# Nanobody mutations against a cupin domain-containing protein

Target, a cupin domain-containing protein from Candidatus Microthrix sp. (possibly a single domain of it): MYADLVDPPGAEGRKLSLVRYTIAPGAKLVPHVHPGVQMARIESGTLTYTIESGTALVRRAGSTTDEPETGPTTITLEVGDAVIEQDNMVHFGENRSSKELVIIAALLTKDGMKLAEPVTTTSAPD

Starting nanobody (VHH): QVQLVETGGGLVQPGGSLRLSCTASGFTFDGFEMTWYRQAPGKQRELVAVISPSGSDTNYTDSVRGRFTISRDNTKNMVYLQMNSLKPEDTAVYYCNVELLDSWGQGTQVTVSS

The two are predicted to dock like this:
């Protein structure tokens, strides 16, 4: 289910978004940052999740404890796992499986910004 | 496989209007922000407009604000760019794009000439 609200009460100058990502088998998102915070939960499938820089908070399904994960690292997120991505954290996801990956995400971002900004590495692109 | 196909470009006089369309396939369209970029001869591609996954939030580069309107139809997997009050400076190849998938269409030429 998708919804958004510009200038929510108590958070004027920001946008609250609820997004459903559906990622095809073999698809890879480019490295990016969010201009704010994203909270995401795996609804189906498996996410291969790479942090290039910064720290995400991971809550495994059934856990009450957030586990910090600091890049560079790659981890696997399964159904019911959640991740909190803070601003300026460079990351990307990949669906290495043969099945559809579904992620539900909530974002609180600055007004007038894209929900994600691709990050060009300092190395030359191909 | 992600595919983006732009249509609706053409030759128009200054002050005229055009409506560009982008047909998207190969991904779950309503889960992604969509953007329009343009590239004039000898220049780098520049952002023109962005629209949220639901279509409820939009933003524009300053040079087109008030003249261009981005919209989407999630039932048809379409993104649109309505361009009004066109100026010669708007002459470019226009591309629709899915930033998080690094996916681009082949572009459609818009030429504004008196």
């Amino acid at each position: 289910m998708y919804a958004d609200l510009v200038d929510p009460p108590g958070a004027e100058g920001r946008k609250l978004s609820l997004v459903r990502y559906t990622i095809a088998p073999g698809a890879k998102l480019v490295p990016h940052v969010h201009p704010g915070v994203q909270m995401a939960r795996i609804e189906s499938g498996t996410l291969t999740y790479t942090i290039e820089s910064g720290t995400a908070l991971v809550r495994r399904a059934g856990s009450t404890t957030d586990e910090p994960e600091t890049g560079p690292t790659t981890i696997t997120l399964e159904v019911g796992d959640a991740v909190i991505e803070q601003d300026n954290m460079v990351h990307f996801g990949e669906n290495r499986s043969s099945k559809e990956l579904v992620i539900i995400a909530a974002l609180l971002t600055k007004d007038g910004m894209k929900l994600a900004e691709p990050v060009t590495t300092t190395s030359a692109p191909d | 496989q992600v595919q983006l196909v732009e249509t609706g470009g053409g030759l128009v006089q200054p002050g005229g209007s055009l409506r560009l369309s982008c047909t998207a396939s190969g991904f779950t369209f309503d889960g992604f922000e969509m953007t329009w970029y343009r590239q004039a001869p000898g220049k780098q591609r520049e952002l023109v407009a962005v629209i949220s996954p639901s279509g409820s939030d939009t933003n524009y580069t300053d040079s087109v604000r008030g003249r261009f309107t981005i919209s989407r139809d999630n039932t048809k997997n379409m993104v649109y760019l309505q361009m009004n009050s066109l100026k010669p400076e708007d002459t470019a190849v226009y591309y629709c794009n899915v930033e998080l998938l690094d996916s681009w269409g082949q572009g459609t030429q818009v030429t504004v000439s008196s």

## The site

The site combined target strands, including Asp4, Lys15, Thr22 and Leu29, with loop residues around Val30 and His32 and from Asp111 to Pro118. All three CDRs of the starting nanobody touched it. Residues are numbered sequentially along each chain, without an antibody numbering scheme.

All structures and binding outcomes here are computed predictions, and none was checked by experiment. Each candidate was made from, and compared with, the reference: the best design up to that point, initially the starting nanobody.

## Polar contacts of the CDRs

The first candidate combined E33D in CDR1 with E99F in CDR3, and computed binding went down. Glu33 had rested against the target's Lys114 and Leu115, hydrogen bonding to the Leu115 backbone, while Glu99 had formed a salt bridge with Lys114 and touched Pro118. The candidate had no reliable pose. Aspartate has less reach and phenylalanine has no charge, so either change could have been responsible.

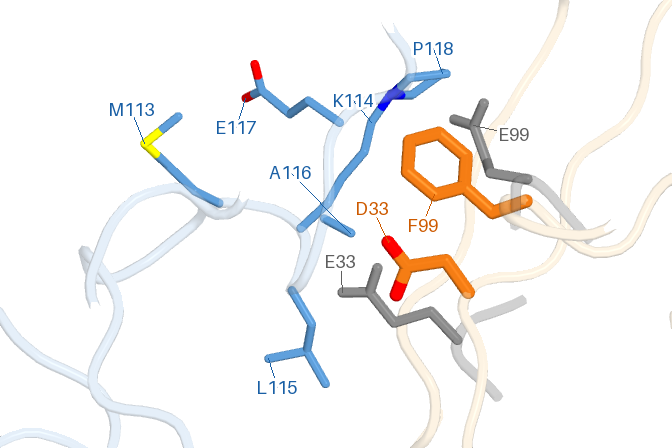
E33D and E99F near target Lys114, Leu115 and Pro118, with old side chains in gray, new ones in orange and target residues in blue. Dashes in these pictures mark polar contacts in a single prediction; a bond that most other predictions lack is treated as absent in the text.

E33L with D102S in CDR3 underperformed in silico. Leucine could not supply the side-chain hydrogen bond from Glu33 to the target's Leu115 backbone, and serine offered less surface than Asp102 had laid against target Val30. No dependable complex emerged, and the two effects could not be separated.

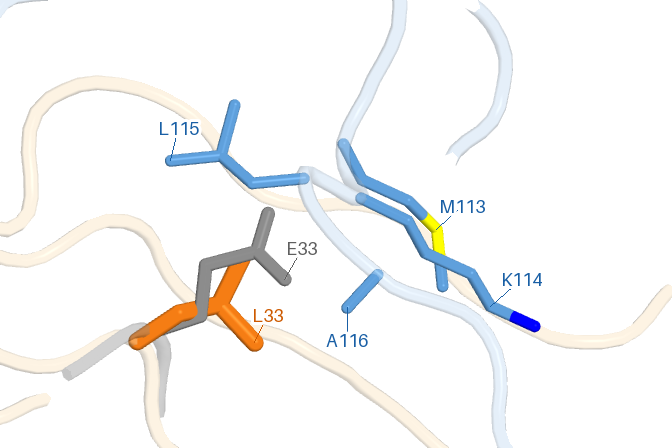
E33L beside target Met113, Lys114, Leu115 and Ala116.

In CDR2, P53G and S54D together scored below the reference. Pro53 had leaned on target Leu115, and Ser54 had hydrogen bonded to target Asp4. Glycine may have loosened the loop, or the new aspartate may have repelled Asp4, but the pose was too uncertain to tell.

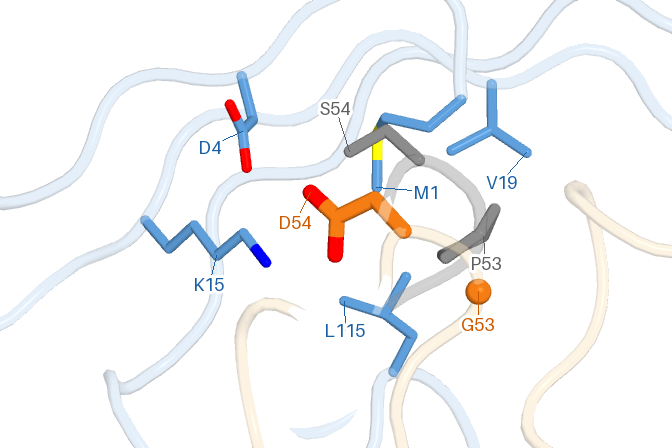
P53G and S54D with target Asp4, Lys15 and Leu115.

## CDR3 and CDR1 against the target's loops and strands

With L100Y, in CDR3, computed binding fell. Leu100 had sat against the target's His32 and Ala116, its backbone hydrogen bonded to that of Val30. The tyrosine candidate could not be placed with confidence. A larger, rigid ring may have been hard to fit while keeping the two backbones close enough to pair.

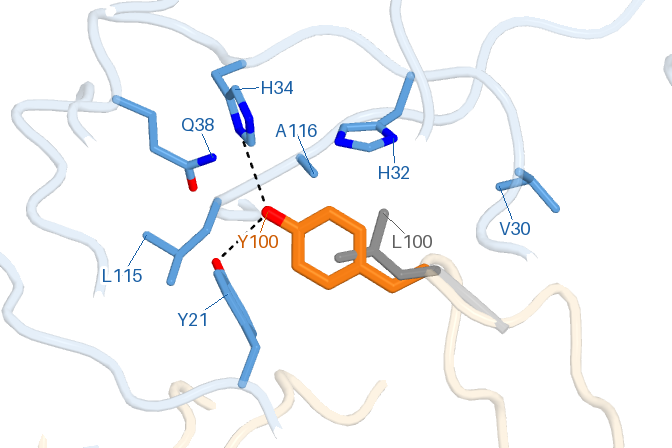
L100Y among target Tyr21, Val30, His32 and Ala116.

G31L in CDR1 scored about level with the reference. Gly31 had only grazed target Val19, Arg20 and Tyr21, whereas leucine made nonpolar contact with Met1, Val19 and Tyr21, and the pose shifted. The nanobody's Gly26 and Thr28 gained hydrogen bonds to the backbone of target Ala24 and Thr22 respectively, and its Glu33 gained a salt bridge to target Lys114. However, Glu33 lost its hold on target Leu115, and the nanobody's Val50 left Lys114. Gains and losses apparently cancelled, and the mutation was not kept.

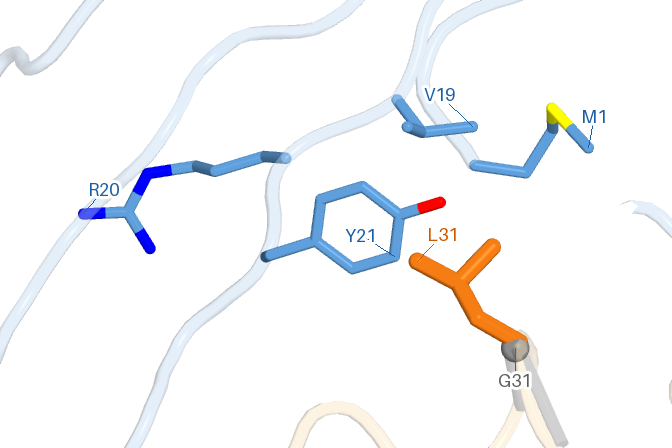
G31L near target Met1, Val19 and Tyr21, with the old nanobody laid onto the new pose.

Pairing E33I with S56R in CDR2 lowered computed binding. Isoleucine removed the polar group with which Glu33 had reached the target's Leu115 backbone. Arginine might in principle have paired with target Asp4, but it was far bulkier than Ser56, which had hydrogen bonded there. Without a credible pose, neither mutation could be singled out.

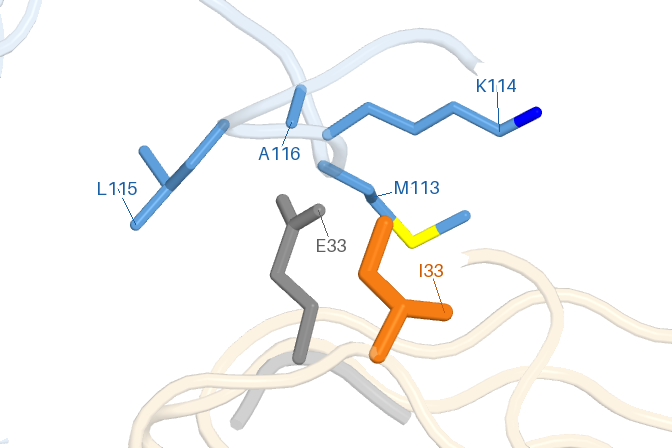
E33I next to target Lys114 and Leu115.

The candidate carrying D30E in CDR1 and L100F underperformed in silico. Asp30 had only brushed target Tyr2, while Leu100 had been closely engaged with target Val30, His32 and Ala116. No trustworthy pose was found. The earlier tyrosine result made the aromatic ring the likelier cause, although this pair did not isolate it.

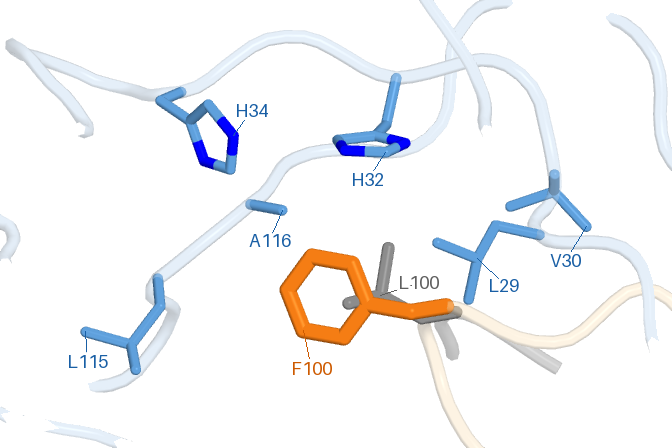
L100F with target Val30, His32 and Ala116.

E99W, on its own, scored below the reference. It replaced the carboxylate that had paired with target Lys114 with a large, uncharged ring, and the model no longer settled on a pose. Any extra surface that tryptophan could offer target Pro118 apparently did not make up for the lost charge or the added bulk.

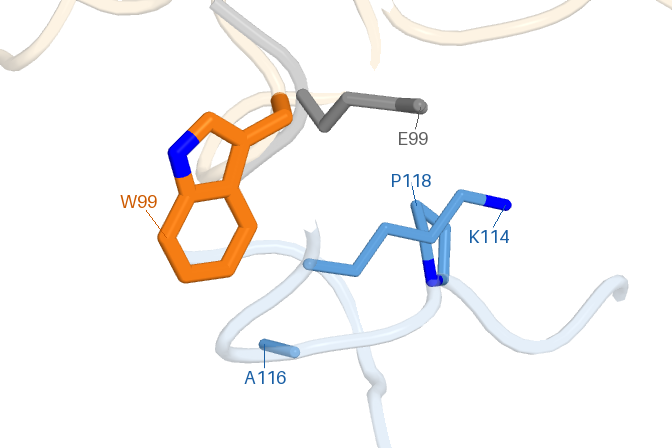
E99W near target Lys114, Ala116 and Pro118.

Computed binding dropped with L100D. Aspartate is roughly leucine's shape, but it put a charge where a nonpolar side chain had covered target His32 and Ala116. The resulting pose was unreliable, possibly because shielding a carboxylate from water is costly.

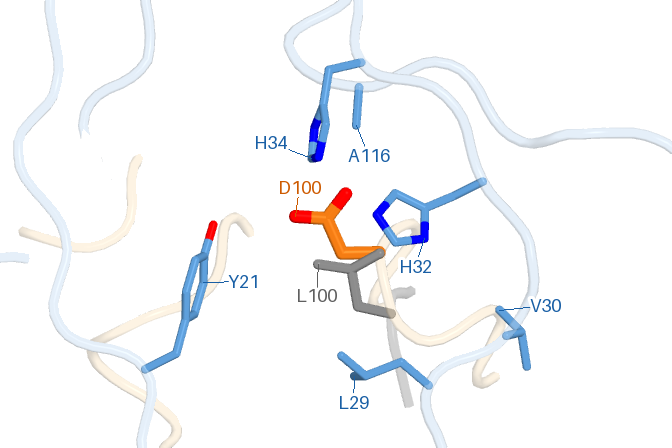
L100D surrounded by target Tyr21, Val30, His32 and Ala116.

L100E likewise underperformed in silico. Glutamate's extra methylene did not yield a convincing pose in place of leucine's fit against target His32 and Ala116. Together, the substitutions suggested that this spot preferred a nonpolar side chain of moderate size. The starting nanobody remained the reference.

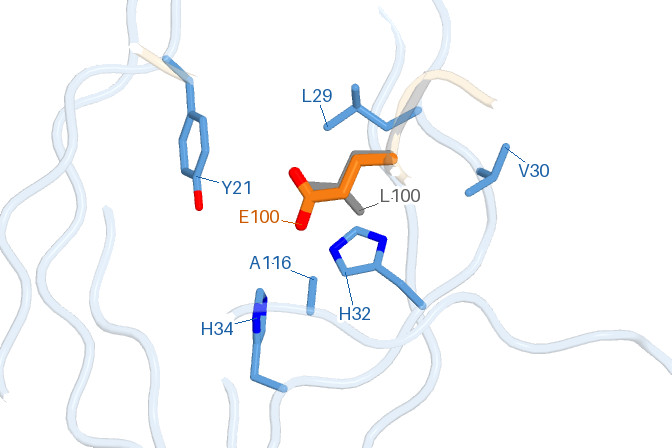
L100E near target Val30, His32 and Ala116, with the candidate laid onto the reference pose.

## The target's Gly112–Lys114 stretch and the CDR1 edge

D57Y in CDR2, together with D102E, scored far above the reference. Asp57 had formed a salt bridge with target Lys15. Tyrosine gave up that charge pair but lay against Lys15 and Val6 and hydrogen bonded to the target's Gly112 backbone, a role suited to a broad ring with a polar tip. Glu102 only skimmed target Val30, which Asp102 had contacted more closely.

Elsewhere, the nanobody's Leu47 reached target Met113 and Lys114, and its Val50 moved from Lys114 to Met113. Its Pro53 and Leu101 lost touch with target Leu115 and Leu29 respectively. The contacts pointed toward Tyr57 as the source of the gain, but neither mutation was tested alone. Both were carried into the new reference.

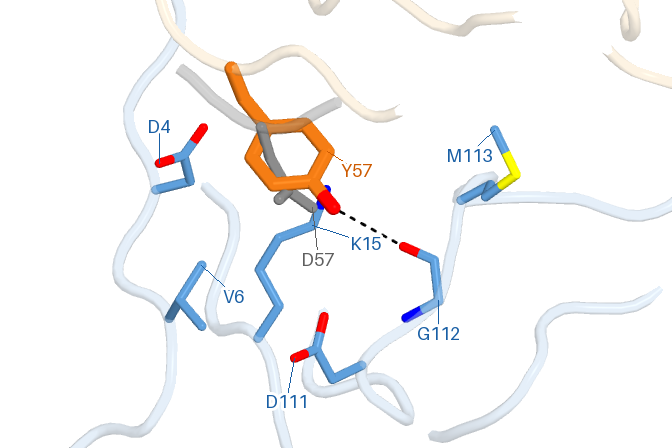
D57Y with target Val6, Lys15, Asp111 and Gly112.

N59R in CDR2 sent computed binding sharply down. In this reference, Asn59 had rested on target Met113, and with arginine there was no reliable pose. A long, positive side chain was probably a poor match for that nonpolar surface, especially with target Lys114 nearby.

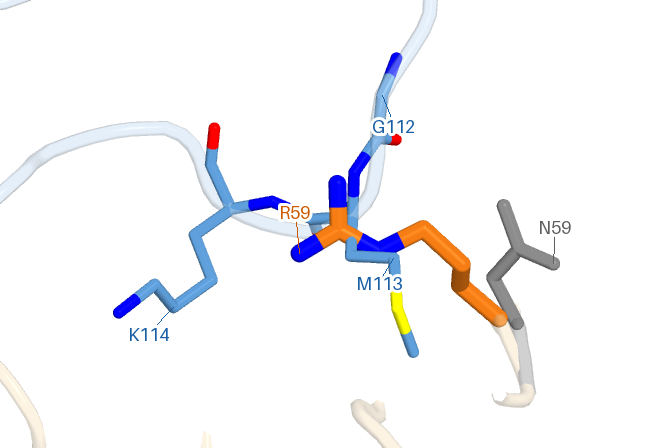
N59R by target Gly112, Met113 and Lys114, with the candidate laid onto the reference pose.

G31M scored far below the reference. Gly31 had still made only glancing contact with target Val19, Arg20 and Tyr21, and methionine left the placement uncertain. Leucine had been accommodated here with a shift in pose, but on a different reference. The contacts did not explain the difference.

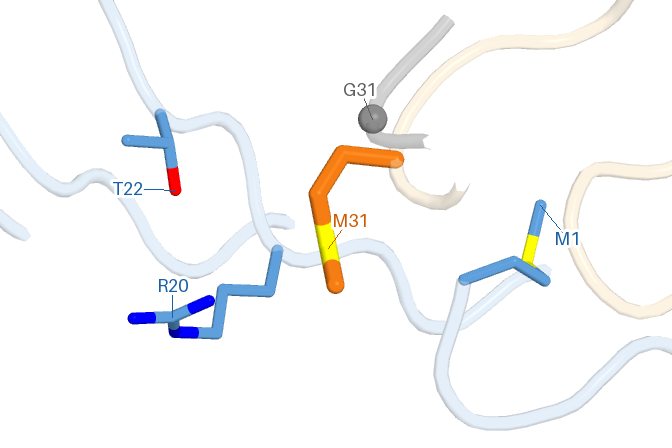
G31M near target Met1, Arg20 and Thr22.

Computed binding went up with E99D. Like glutamate, aspartate formed a salt bridge with target Lys114 and touched Pro118. It no longer lay along Lys114, while the nanobody's Val50 regained contact with that lysine. The shorter acid may have kept the useful charge while letting its neighbours fit better. This candidate became the reference.

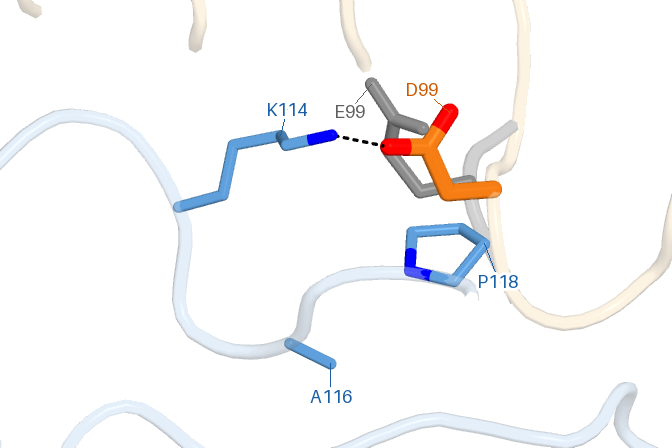
E99D beside target Lys114, Ala116 and Pro118.

N59L outperformed that reference in silico. Asn59 had by then been hydrogen bonding to the target's Gly112 backbone, and leucine traded that bond for close contact with Gly112 and Met113. Set beside the arginine result, this suggested that a compact, nonpolar side chain suited the surface by the methionine. Leu59 was carried forward.

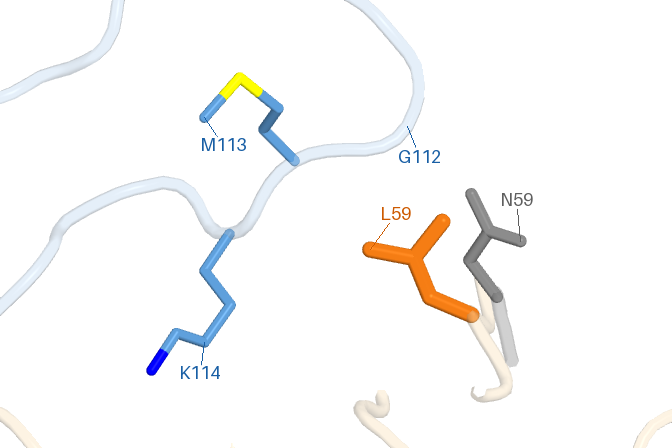
N59L with target Gly112, Met113 and Lys114.

With F32L in CDR1, computed binding fell steeply. Phe32, which touched target Leu29 in the starting design, had come to lie against Tyr21. Leucine kept no consistent contact with the target. Being nonpolar was apparently not enough here, and the ring's reach and flat face probably mattered.

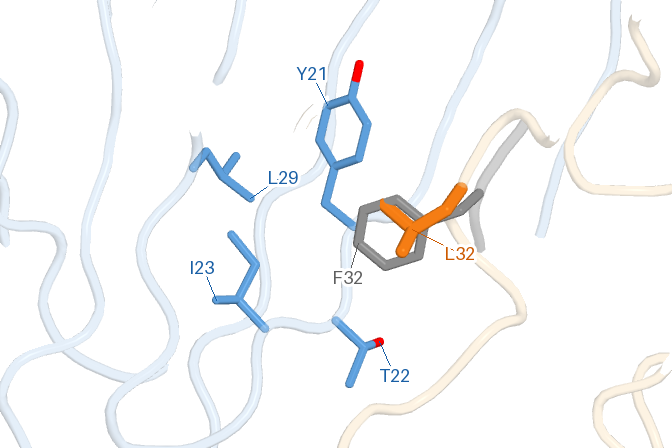
F32L among target Tyr21, Thr22, Ile23 and Leu29.

E33Q combined with L100A underperformed by a wide margin in silico. Glutamine kept the length of Glu33 but removed its charge next to target Lys114 and Leu115. Alanine took away most of the side chain that had touched target Tyr21, His32 and Ala116. The pose was unresolved, and either loss could have contributed.

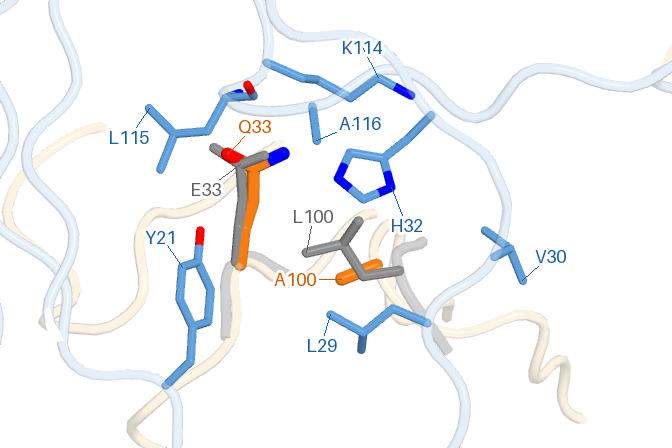
E33Q and L100A near target Tyr21, His32, Lys114 and Leu115, with the candidate laid onto the reference pose.

S54N in CDR2 left computed binding essentially unchanged. Ser54 had by this stage been resting on target Tyr2, and asparagine did the same without adding an interaction. Either small, neutral side chain seemed adequate, and serine was retained.

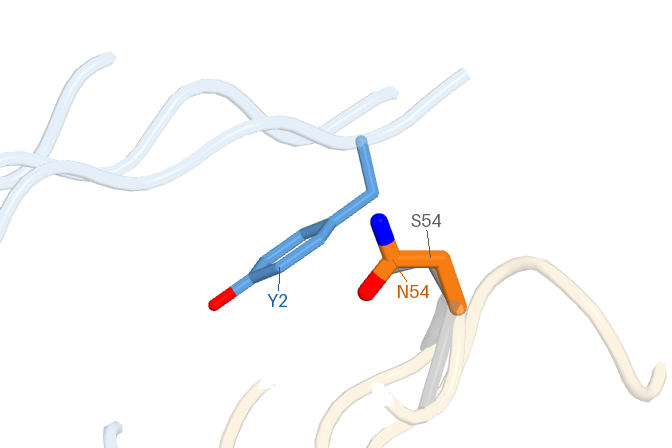
S54N next to target Tyr2.

## The resulting interface

The best design was the N59L candidate, carrying D57Y, N59L, E99D and D102E. Its computed binding was far above that of the starting nanobody, although the predicted interface was only moderately confident.

Final nanobody: QVQLVETGGGLVQPGGSLRLSCTASGFTFDGFEMTWYRQAPGKQRELVAVISPSGSYTLYTDSVRGRFTISRDNTKNMVYLQMNSLKPEDTAVYYCNVDLLESWGQGTQVTVSS

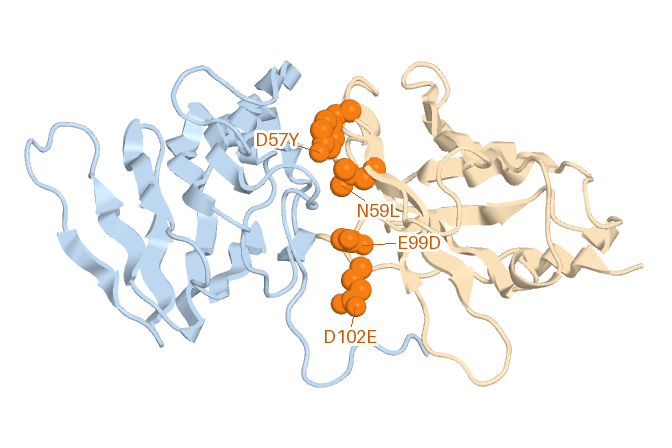
The whole final complex, with the target in pale blue, the nanobody in pale orange and side chains that differ from the start as orange spheres.

The predictions favored a binder that wrapped the target's loop from Asp111 to Pro118. At nanobody position 99 they preferred a short acid paired with target Lys114, which was also contacted by the nanobody's Glu33, Val50 and framework Tyr37. Position 59 did best with leucine against target Gly112 and Met113. Tyr57 covered target Val6 and Lys15 and hydrogen bonded to Asp111 and Gly112, although its benefit was only seen together with Glu102.

Beyond that loop, the predictions favored an aromatic ring at nanobody position 32 against target Tyr21. They also favored leucine at position 100, fitted against target Tyr21, His32 and Ala116 with its backbone paired to Val30. Glu33 looked worth keeping for its bond to the target's Leu115 backbone: every candidate that replaced it scored lower, though each carried a second mutation.

The modelled results argued against aromatics at 99, aromatics or acids at 100, arginine at 59 and shrinking Phe32 to leucine. Enlarging Gly31 was neutral at best, and asparagine at 54 offered no predicted advantage.